The binder covers a largely hydrophobic surface of tryptophan synthase from the grass family (Poaceae), where a helix lies beside strands and their adjoining loops. The structures and effects described here come from a computational model and are plausible predictions, untested by experiment.

Target sequence: MANRGAAAGKLTVAETFSNLREQGKSAFIPFITAGDPDLATTSKALKILNSCGSDVIEVGVPYSDPLADGPVIQASATRALKKGTTLDSVIEMLKGVTPELSCPIVLFTYYNPILKRGVGNFMSFIKQAGIHGLVVPDLPLEETALLRSEAIMHNIELVHTHSHLCMHHLHKVCCVLVLLSGC

Starting design, a 70-residue minibinder: MTPLEEAREKLERIVDALEDIYPGPPKIEASKSGDSVNLDVIIDGDEPPPADAKEAARRRIAEIFEALSR

Predicted complex (target, then binder):
């Protein structure tokens, strides 16, 4: 029995896509901005997204200058930032919820917060929270090799894309963008 | 069941369950891009939900997926 099967049966992102491809299935990958309307609601929503059959869930860290996001996601991020959501608080929420999930989490974050923490420290931080993958839409080309090397060292799957994972072209992907408004 | 039908069922379950933790019925928009489908689910907490919010959401989902099936 594989270690992952004994621990909870949670697959990596790559294993998930490989299994879906072998079955001739598409991937169902919702996106949610953490902290909109608050992190407690996000935690509940993640459990719902998981139980409803998500193959991978992409979780966005709200950012003040989200160049890769459209206006609906920007508004969601603004609401989350107004409530005081930070990178640290998102990761702590994820640490609490990932043991209850059966699908992998991919974190969507911009590059500067990674740099501020230090790339190695960041990878260790998200690995300890049970996060499987990382999307960095503004990752400069010249920084990719360093970030990928550090991700590999920590068994974090760095997904190369300039947009949300749900727009990825590896498979027939059924993308669900869940934009939640907290009033 | 087809991948589109599977996605529709998953979305219907998600909309039903999220309504219990969010204040209003979602607005659902959809588009097809190559081999993928983008669904935007927007919940506006400033508007009171209509009395038949779940049925309205299911009807909108059915309309979107029938259009995508063509």
């Amino acid at each position: 029995m594989a270690n992952r099967g004994a621990a909870a049966g949670k697959l990596t992102v790559a294993e998930t896509f490989s299994n879906l491809r072998e079955q001739g299935k598409s991937a169902f990958i919702p996106f949610i901005t953490a902290g909109d309307p608050d992190l407690a609601t996000t935690s509940k929503a993640l459990k719902i997204l998981n139980s409803c059959g998500s193959d991978v869930i992409e979780v966005g860290v709200p950012y003040s200058d989200p160049l890769a996001d459209g206006p609906v996601i920007q508004a969601s991020a603004t609401r989350a930032l107004k409530k005081g959501t930070t990178l640290d608080s998102v990761i702590e929420m994820l640490k609490g919820v990932t043991p209850e999930l059966s699908c992998p989490i991919v974190l969507f974050t911009y590059y500067n917060p990674i740099l501020k923490r230090g790339v190695g420290n960041f990878m260790s931080f998200i690995k300890q929270a049970g996060i499987h993958g990382l999307v960095v839409p503004d990752l400069p080309l010249e920084e990719t090799a360093l970030l990928r090397s550090e991700a590999i060292m920590h068994n974090i799957e760095l997904v190369h894309t300039h947009s949300h994972l749900c727009m990825h072209h590896l498979h027939k992907v059924c993308c669900v963008l869940v934009l939640l408004s907290g009033c | 069941m087809t991948p589109l039908e599977e996605a529709r069922e998953k979305l219907e379950r998600i909309v039903d369950a999220l309504e219990d933790i969010y204040p209003g019925p979602p607005k659902i928009e959809a588009s097809k891009s190559g081999d993928s489908v983008n669904l935007d689910v927007i919940i506006d907490g400033d508007e009171p939900p209509p009395a038949d919010a779940k049925e309205a959401a299911r009807r909108r989902i059915a309309e979107i997926f029938e259009a995508l099936s063509r």

At the outset, the binder's first helix supplies most of the contacts. Its Ile14, Ala17, Leu18 and Ile21 cover a patch formed by target Phe28, Lys44, Ala45, Ile48, Leu49 and Cys52. Binder Lys10 and Arg13 hydrogen-bond to the target backbone, and Lys10 also forms a salt bridge with target Asp55. From the binder's loops, Tyr22 rests against target Pro37 and Thr41, and Asp46 against target Cys183.

## Mutant 1: E6Q

E6Q, in the binder's first helix, decreases predicted affinity. Glu6 only brushes target Lys25, and Gln6 has no lasting contact. Neutralizing the carboxylate may remove a weak attraction to the lysine. The starting sequence remains the working design.

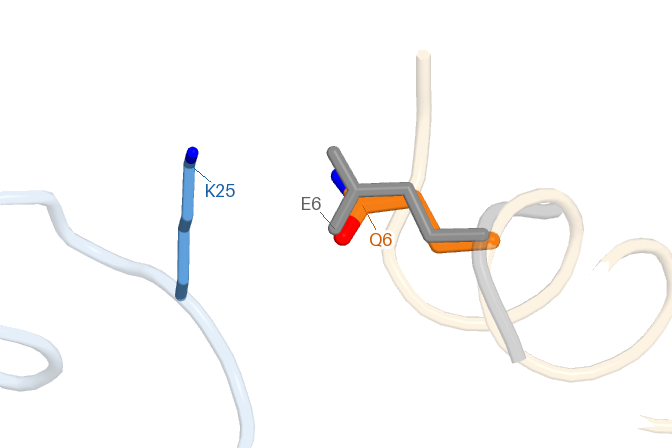
E6Q near target Lys25, with the old side chain gray, the new one orange and target residues blue. In every panel, a dashed line is a polar contact in that particular model; the text follows the consensus of the predictions, so the two can differ.

## Mutant 2: L39V

Predicted affinity increases with L39V, in the binder's second strand. Leu39 grazes target Cys175 and Val176, whereas Val39 grazes Val176 and Leu177 from a shifted position. These faint contacts explain little, but β-branched valine favors an extended backbone and may help the strand settle against the target. This mutant becomes the working design.

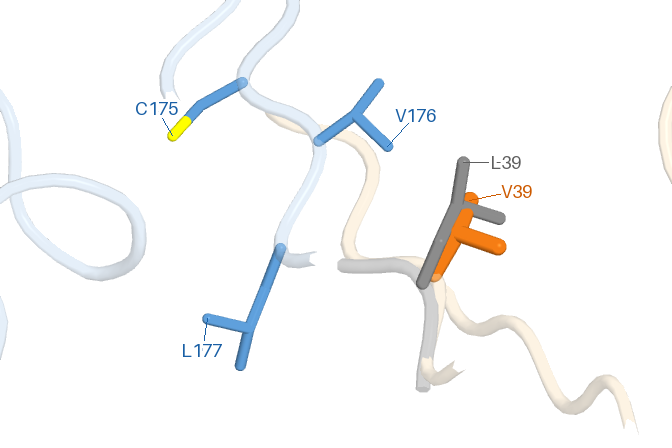
L39V beside target Cys175, Val176 and Leu177.

## Mutant 3: N38E

The neighboring strand substitution, N38E, decreases predicted affinity and is dropped. The binder moves, exchanging the marginal contacts of Asn38 with target Cys166, Met167 and Cys175 for an equally marginal one between Glu38 and target Val178. A charge may be unwelcome beside this mostly nonpolar stretch.

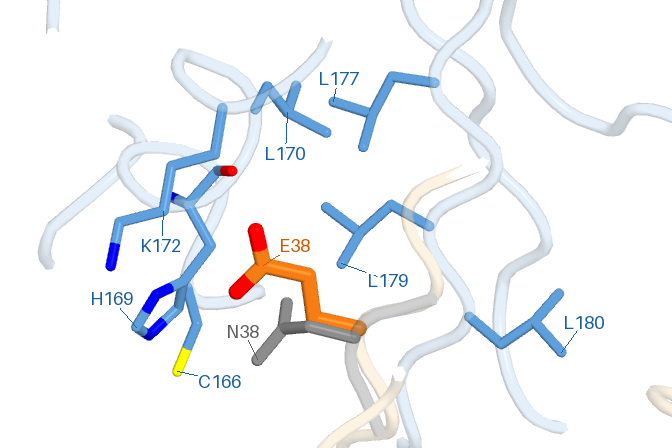
N38E with target residues including Cys166, Lys172 and Leu177.

## Mutant 4: S36H

With S36H, also in the second strand, predicted affinity is essentially unchanged. Ser36 has no stable partner in the working design, while His36 hydrogen-bonds to the backbone of target Leu170. The new bond may only repay the cost of displacing water. Serine is retained.

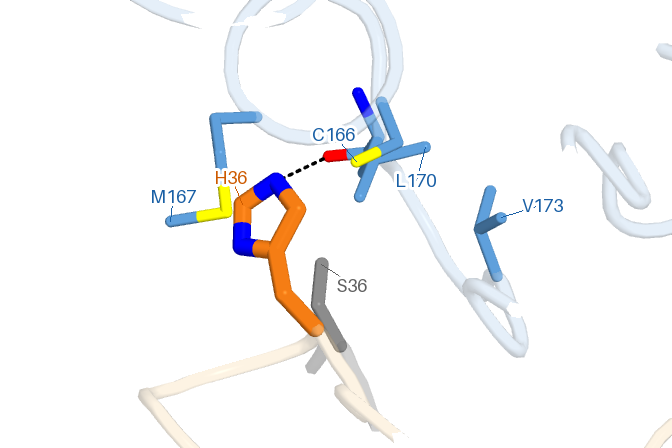
S36H among target Cys166, Met167, Leu170 and Val173.

## Mutant 5: D40T

D40T, midway along the same strand, increases predicted affinity greatly. Asp40 makes no persistent contact, but Thr40 lies against target Leu177. Threonine removes a charge, offers a methyl group to the leucine and suits strand geometry, any of which could contribute. The binder also repositions, so that its Ala7 meets target Cys174 and its Tyr22 both touches target Ser181 and bonds to that residue's backbone. The working design now carries L39V/D40T.

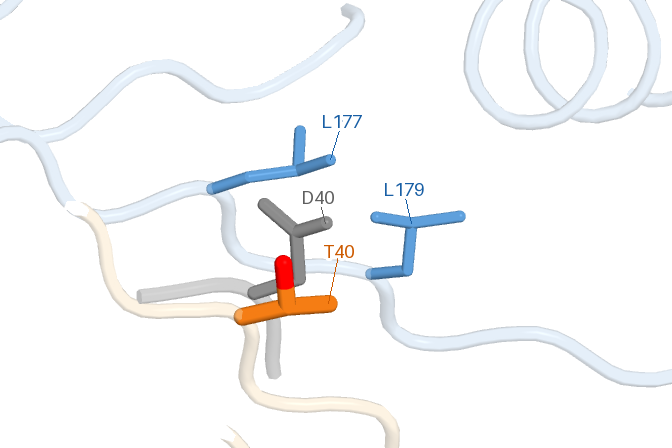
D40T beside target Leu177 and Leu179.

## Mutant 6: A17R

In the first helix, A17R decreases predicted affinity. Both alanine and arginine contact target Ile48, so the long, charged side chain finds no new partner and probably suits this hydrophobic spot less well. Elsewhere, binder Ser36 loses the hydrogen bond it now makes to the backbone of target Val173. Alanine stays.

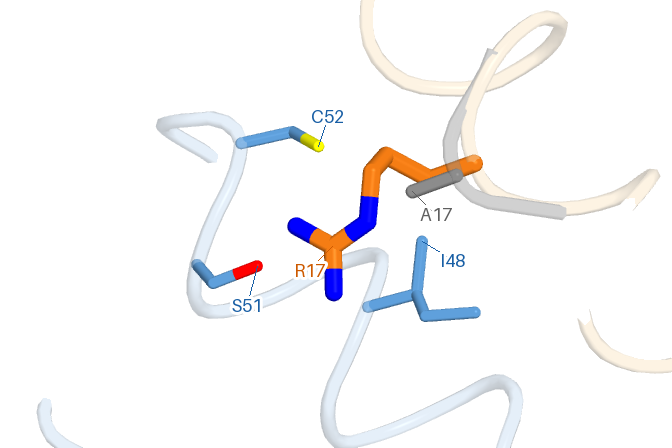
A17R facing target Ile48, Ser51 and Cys52.

## Mutant 7: D46F

Predicted affinity decreases sharply with the loop substitution D46F. Asp46 sits against target Gly182 and Cys183 and hydrogen-bonds to the Cys183 backbone, while Phe46 keeps no steady hold on the target. The site appears to suit a compact polar group, which a phenyl ring cannot imitate. The substitution is discarded.

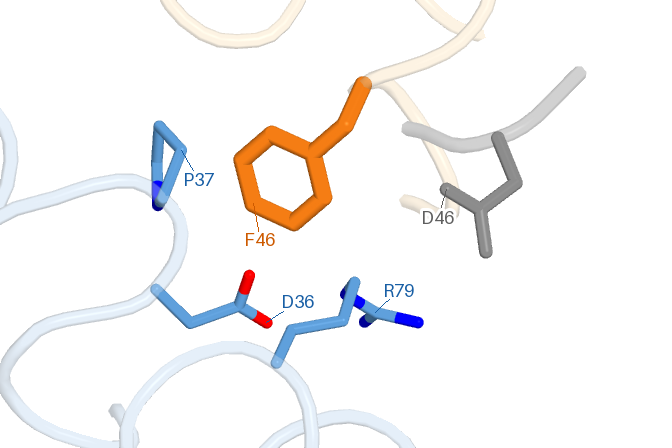
D46F with target Asp36, Pro37 and Arg79, the old binder superimposed on the new pose.

## Mutant 8: D44T

D44T, at the end of the second strand, brings a large decrease in predicted affinity and is not kept. Locally, light contact with target Ser181 and Gly182 gives way to light contact with Leu180. The cost more likely arises in the binder's helix, where Ala7 parts from target Phe28 and Cys174, and Leu18 from target Ala45.

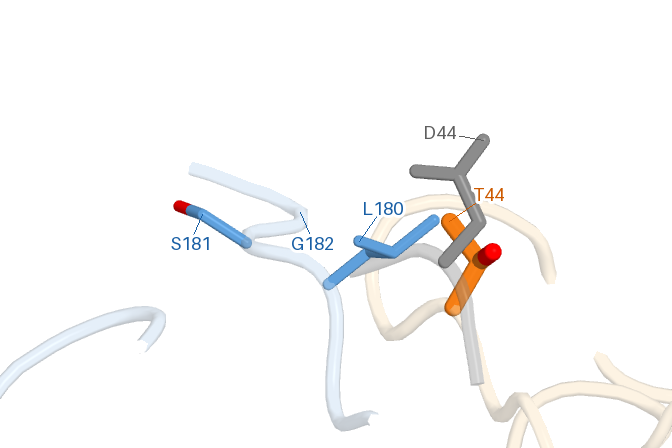
D44T near target Leu180, Ser181 and Gly182.

## Mutant 9: D46N

The loop substitution D46N leaves predicted affinity about the same. Asn46 no longer nestles against target Cys183, but preserves the bond to its backbone and the contact with Gly182. Taken with D46F, this suggests that size and hydrogen bonding matter more here than charge. The working design keeps aspartate.

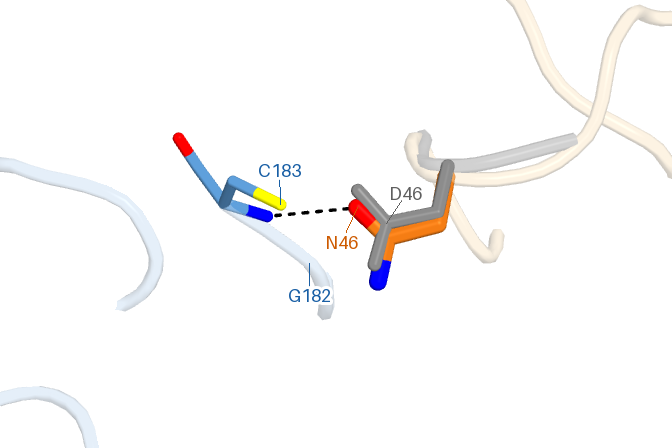
D46N beside target Gly182 and Cys183.

## Mutant 10: I43V

I43V shortens a second-strand side chain by one carbon, and predicted affinity decreases steeply. Ile43 pairs through its backbone with target Leu179 and Ser181 and leans on Leu180. Val43 instead pairs with target Val178 and Leu180 and leans on Leu179, so the strand register slips by one residue.

New contacts form, including binder Leu18 with target Leu177, and binder Ala7 moves from target Cys174 to Val173. However, binder Tyr22 and Asp35 lose their packing against target Ser181 and Lys172, respectively. Isoleucine may help hold the more favorable register, and it is retained.

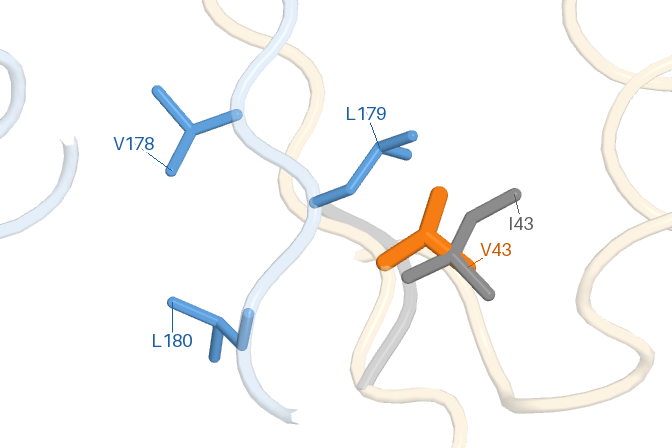
I43V alongside target Val178, Leu179 and Leu180.

## Mutant 11: D35N

D35N, in the loop before the second strand, strongly decreases predicted affinity. Asp35 rests against target Lys172, which Asn35 only skims, plausibly because the charge attraction is gone. As the binder shifts, its Val39 gains a backbone bond with target Val176, but Ala7 loses target Cys174 and Tyr22 loses target Ser181. Aspartate stays.

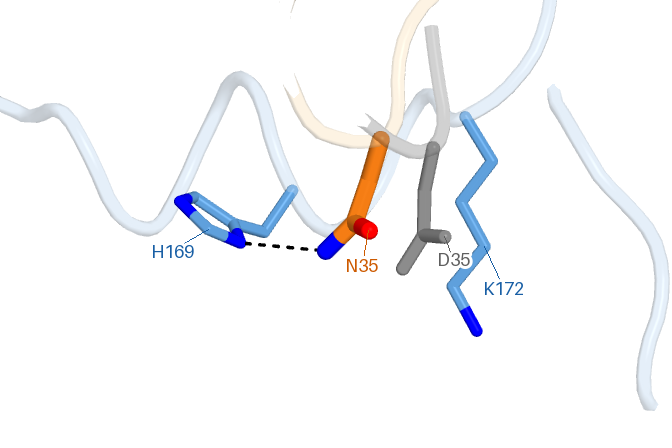
D35N with target His169 and Lys172, the old binder superimposed on the new pose.

## Mutant 12: D44W

D44W places tryptophan at the strand's end, and predicted affinity decreases markedly. Asp44 brushes target Ser181 and Gly182, and Trp44 merely brushes Ser181 and Cys183. Binder Ala7 leaves target Phe28, while binder Tyr22 and Ser36 lose their bonds to the backbone of target Ser181 and Val173. As with threonine here, the harm seems indirect, and the mutant is set aside.

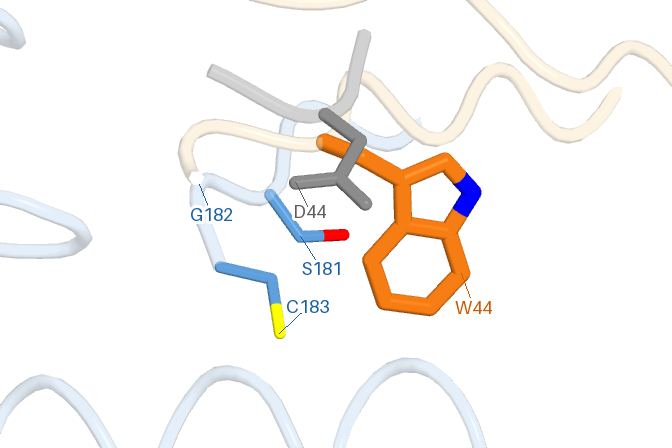
D44W near target Ser181, Gly182 and Cys183.

## Mutant 13: K10L

The helix substitution K10L causes a large decrease in predicted affinity. Lys10 lies against target Phe28 and Gly53 and bonds to the Gly53 backbone, whereas Leu10 retains only Phe28. Leucine can apparently replace lysine's hydrocarbon stem but not its polar tip. Binder Ala7 and Ala17 also lose target Phe28 and Ile48, respectively, and binder Ser36 loses its bond to target Val173. Lysine is kept.

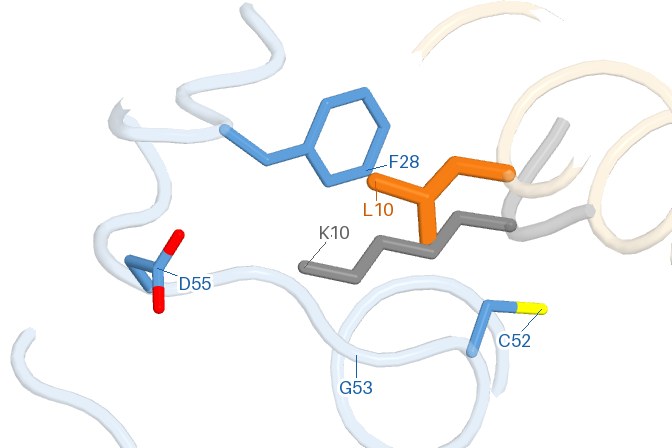
K10L among target Phe28, Cys52, Gly53 and Asp55.

## Mutant 14: Y22R

With Y22R, in the loop after the first helix, predicted affinity decreases. Tyr22 fits against target Pro37, Leu180 and Ser181 and hydrogen-bonds to the backbone of the last two. Arg22 scarcely reaches Pro37, and the binder adopts a different pose. Flexible arginine probably cannot bridge these segments as the rigid ring does, so tyrosine remains.

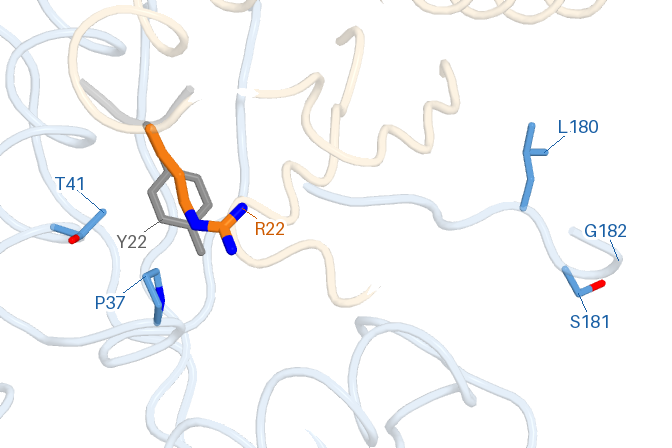
Y22R with target residues including Pro37, Leu180 and Ser181.

## Mutant 15: G45H

G45H, just beyond the second strand, decreases predicted affinity substantially and is rejected. Gly45 makes a backbone hydrogen bond with target Ser181, which His45 trades for packing against target Pro37 and Leu180. The binder shifts, its Tyr22 losing target Ser181 and its Ser36 the bond to target Val173. Histidine may intrude on the site that the tyrosine uses.

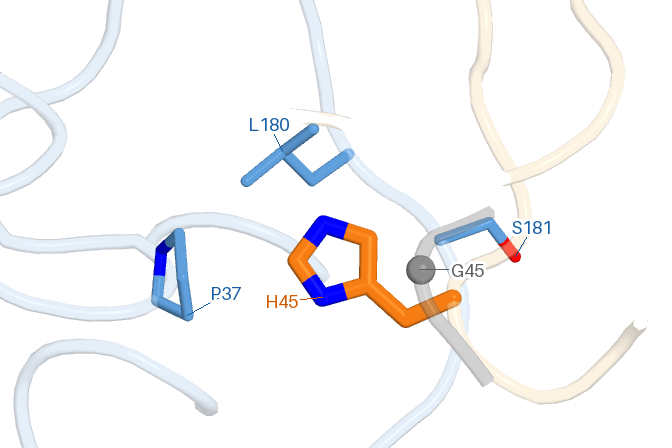
G45H beside target Pro37, Leu180 and Ser181.

## Mutant 16: R13W

Predicted affinity decreases greatly with R13W in the first helix. Both side chains contact target Cys52, but only arginine bonds to its backbone. The binder moves, separating its Ala7, Lys10 and Ala17 from their packing partners, target Phe28, Gly53 and Ile48. The missing bond or the bulky ring may unseat the helix. Arginine is retained.

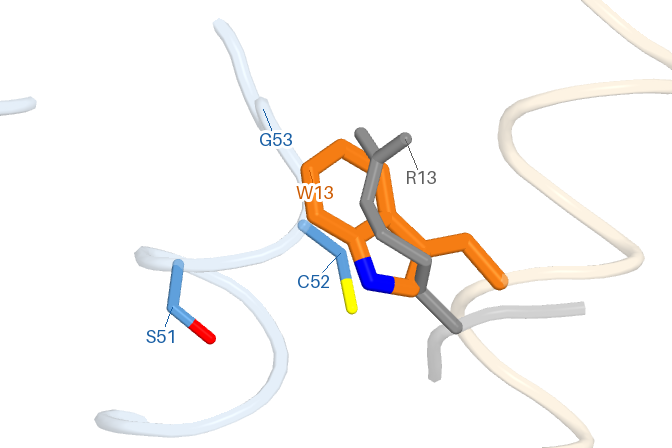
R13W facing target Ser51, Cys52 and Gly53.

## The resulting design

The best design is L39V/D40T, whose predicted affinity is far higher than that of the starting design and whose interface is modelled with confidence.

Final sequence: MTPLEEAREKLERIVDALEDIYPGPPKIEASKSGDSVNVTVIIDGDEPPPADAKEAARRRIAEIFEALSR

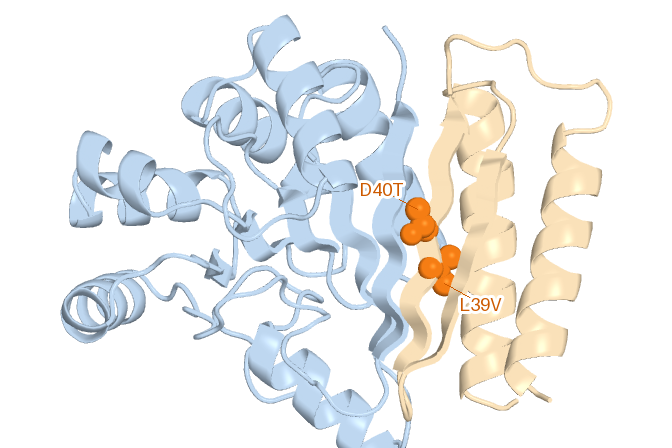
The whole final complex, with the target pale blue, the binder pale orange and the side chains changed by L39V/D40T as orange spheres.

The predictions favor a binder that holds this target with both a helix and a strand. On the helix, nonpolar Ala7, Ile14, Ala17, Leu18 and Ile21 cover the surface around target Phe28 and Ile48, while the long hydrogen-bond donors Lys10 and Arg13 reach the target backbone. On the strand, binder Val37, Val39, Val41 and Ile43 pair with the target backbone from Val173 to Ser181. Here β-branched residues are preferred at positions 39 and 40, and isoleucine over valine at 43.

Around these elements, the favored binder has tyrosine at 22, an acidic residue at 35, aspartate at 44, glycine at 45 and a small polar side chain at 46. The predictions argue against adding charge at binder positions 17 or 38, replacing hydrogen-bonding groups with hydrophobic bulk at 10, 13 or 46, and making even conservative substitutions that move the strand out of register.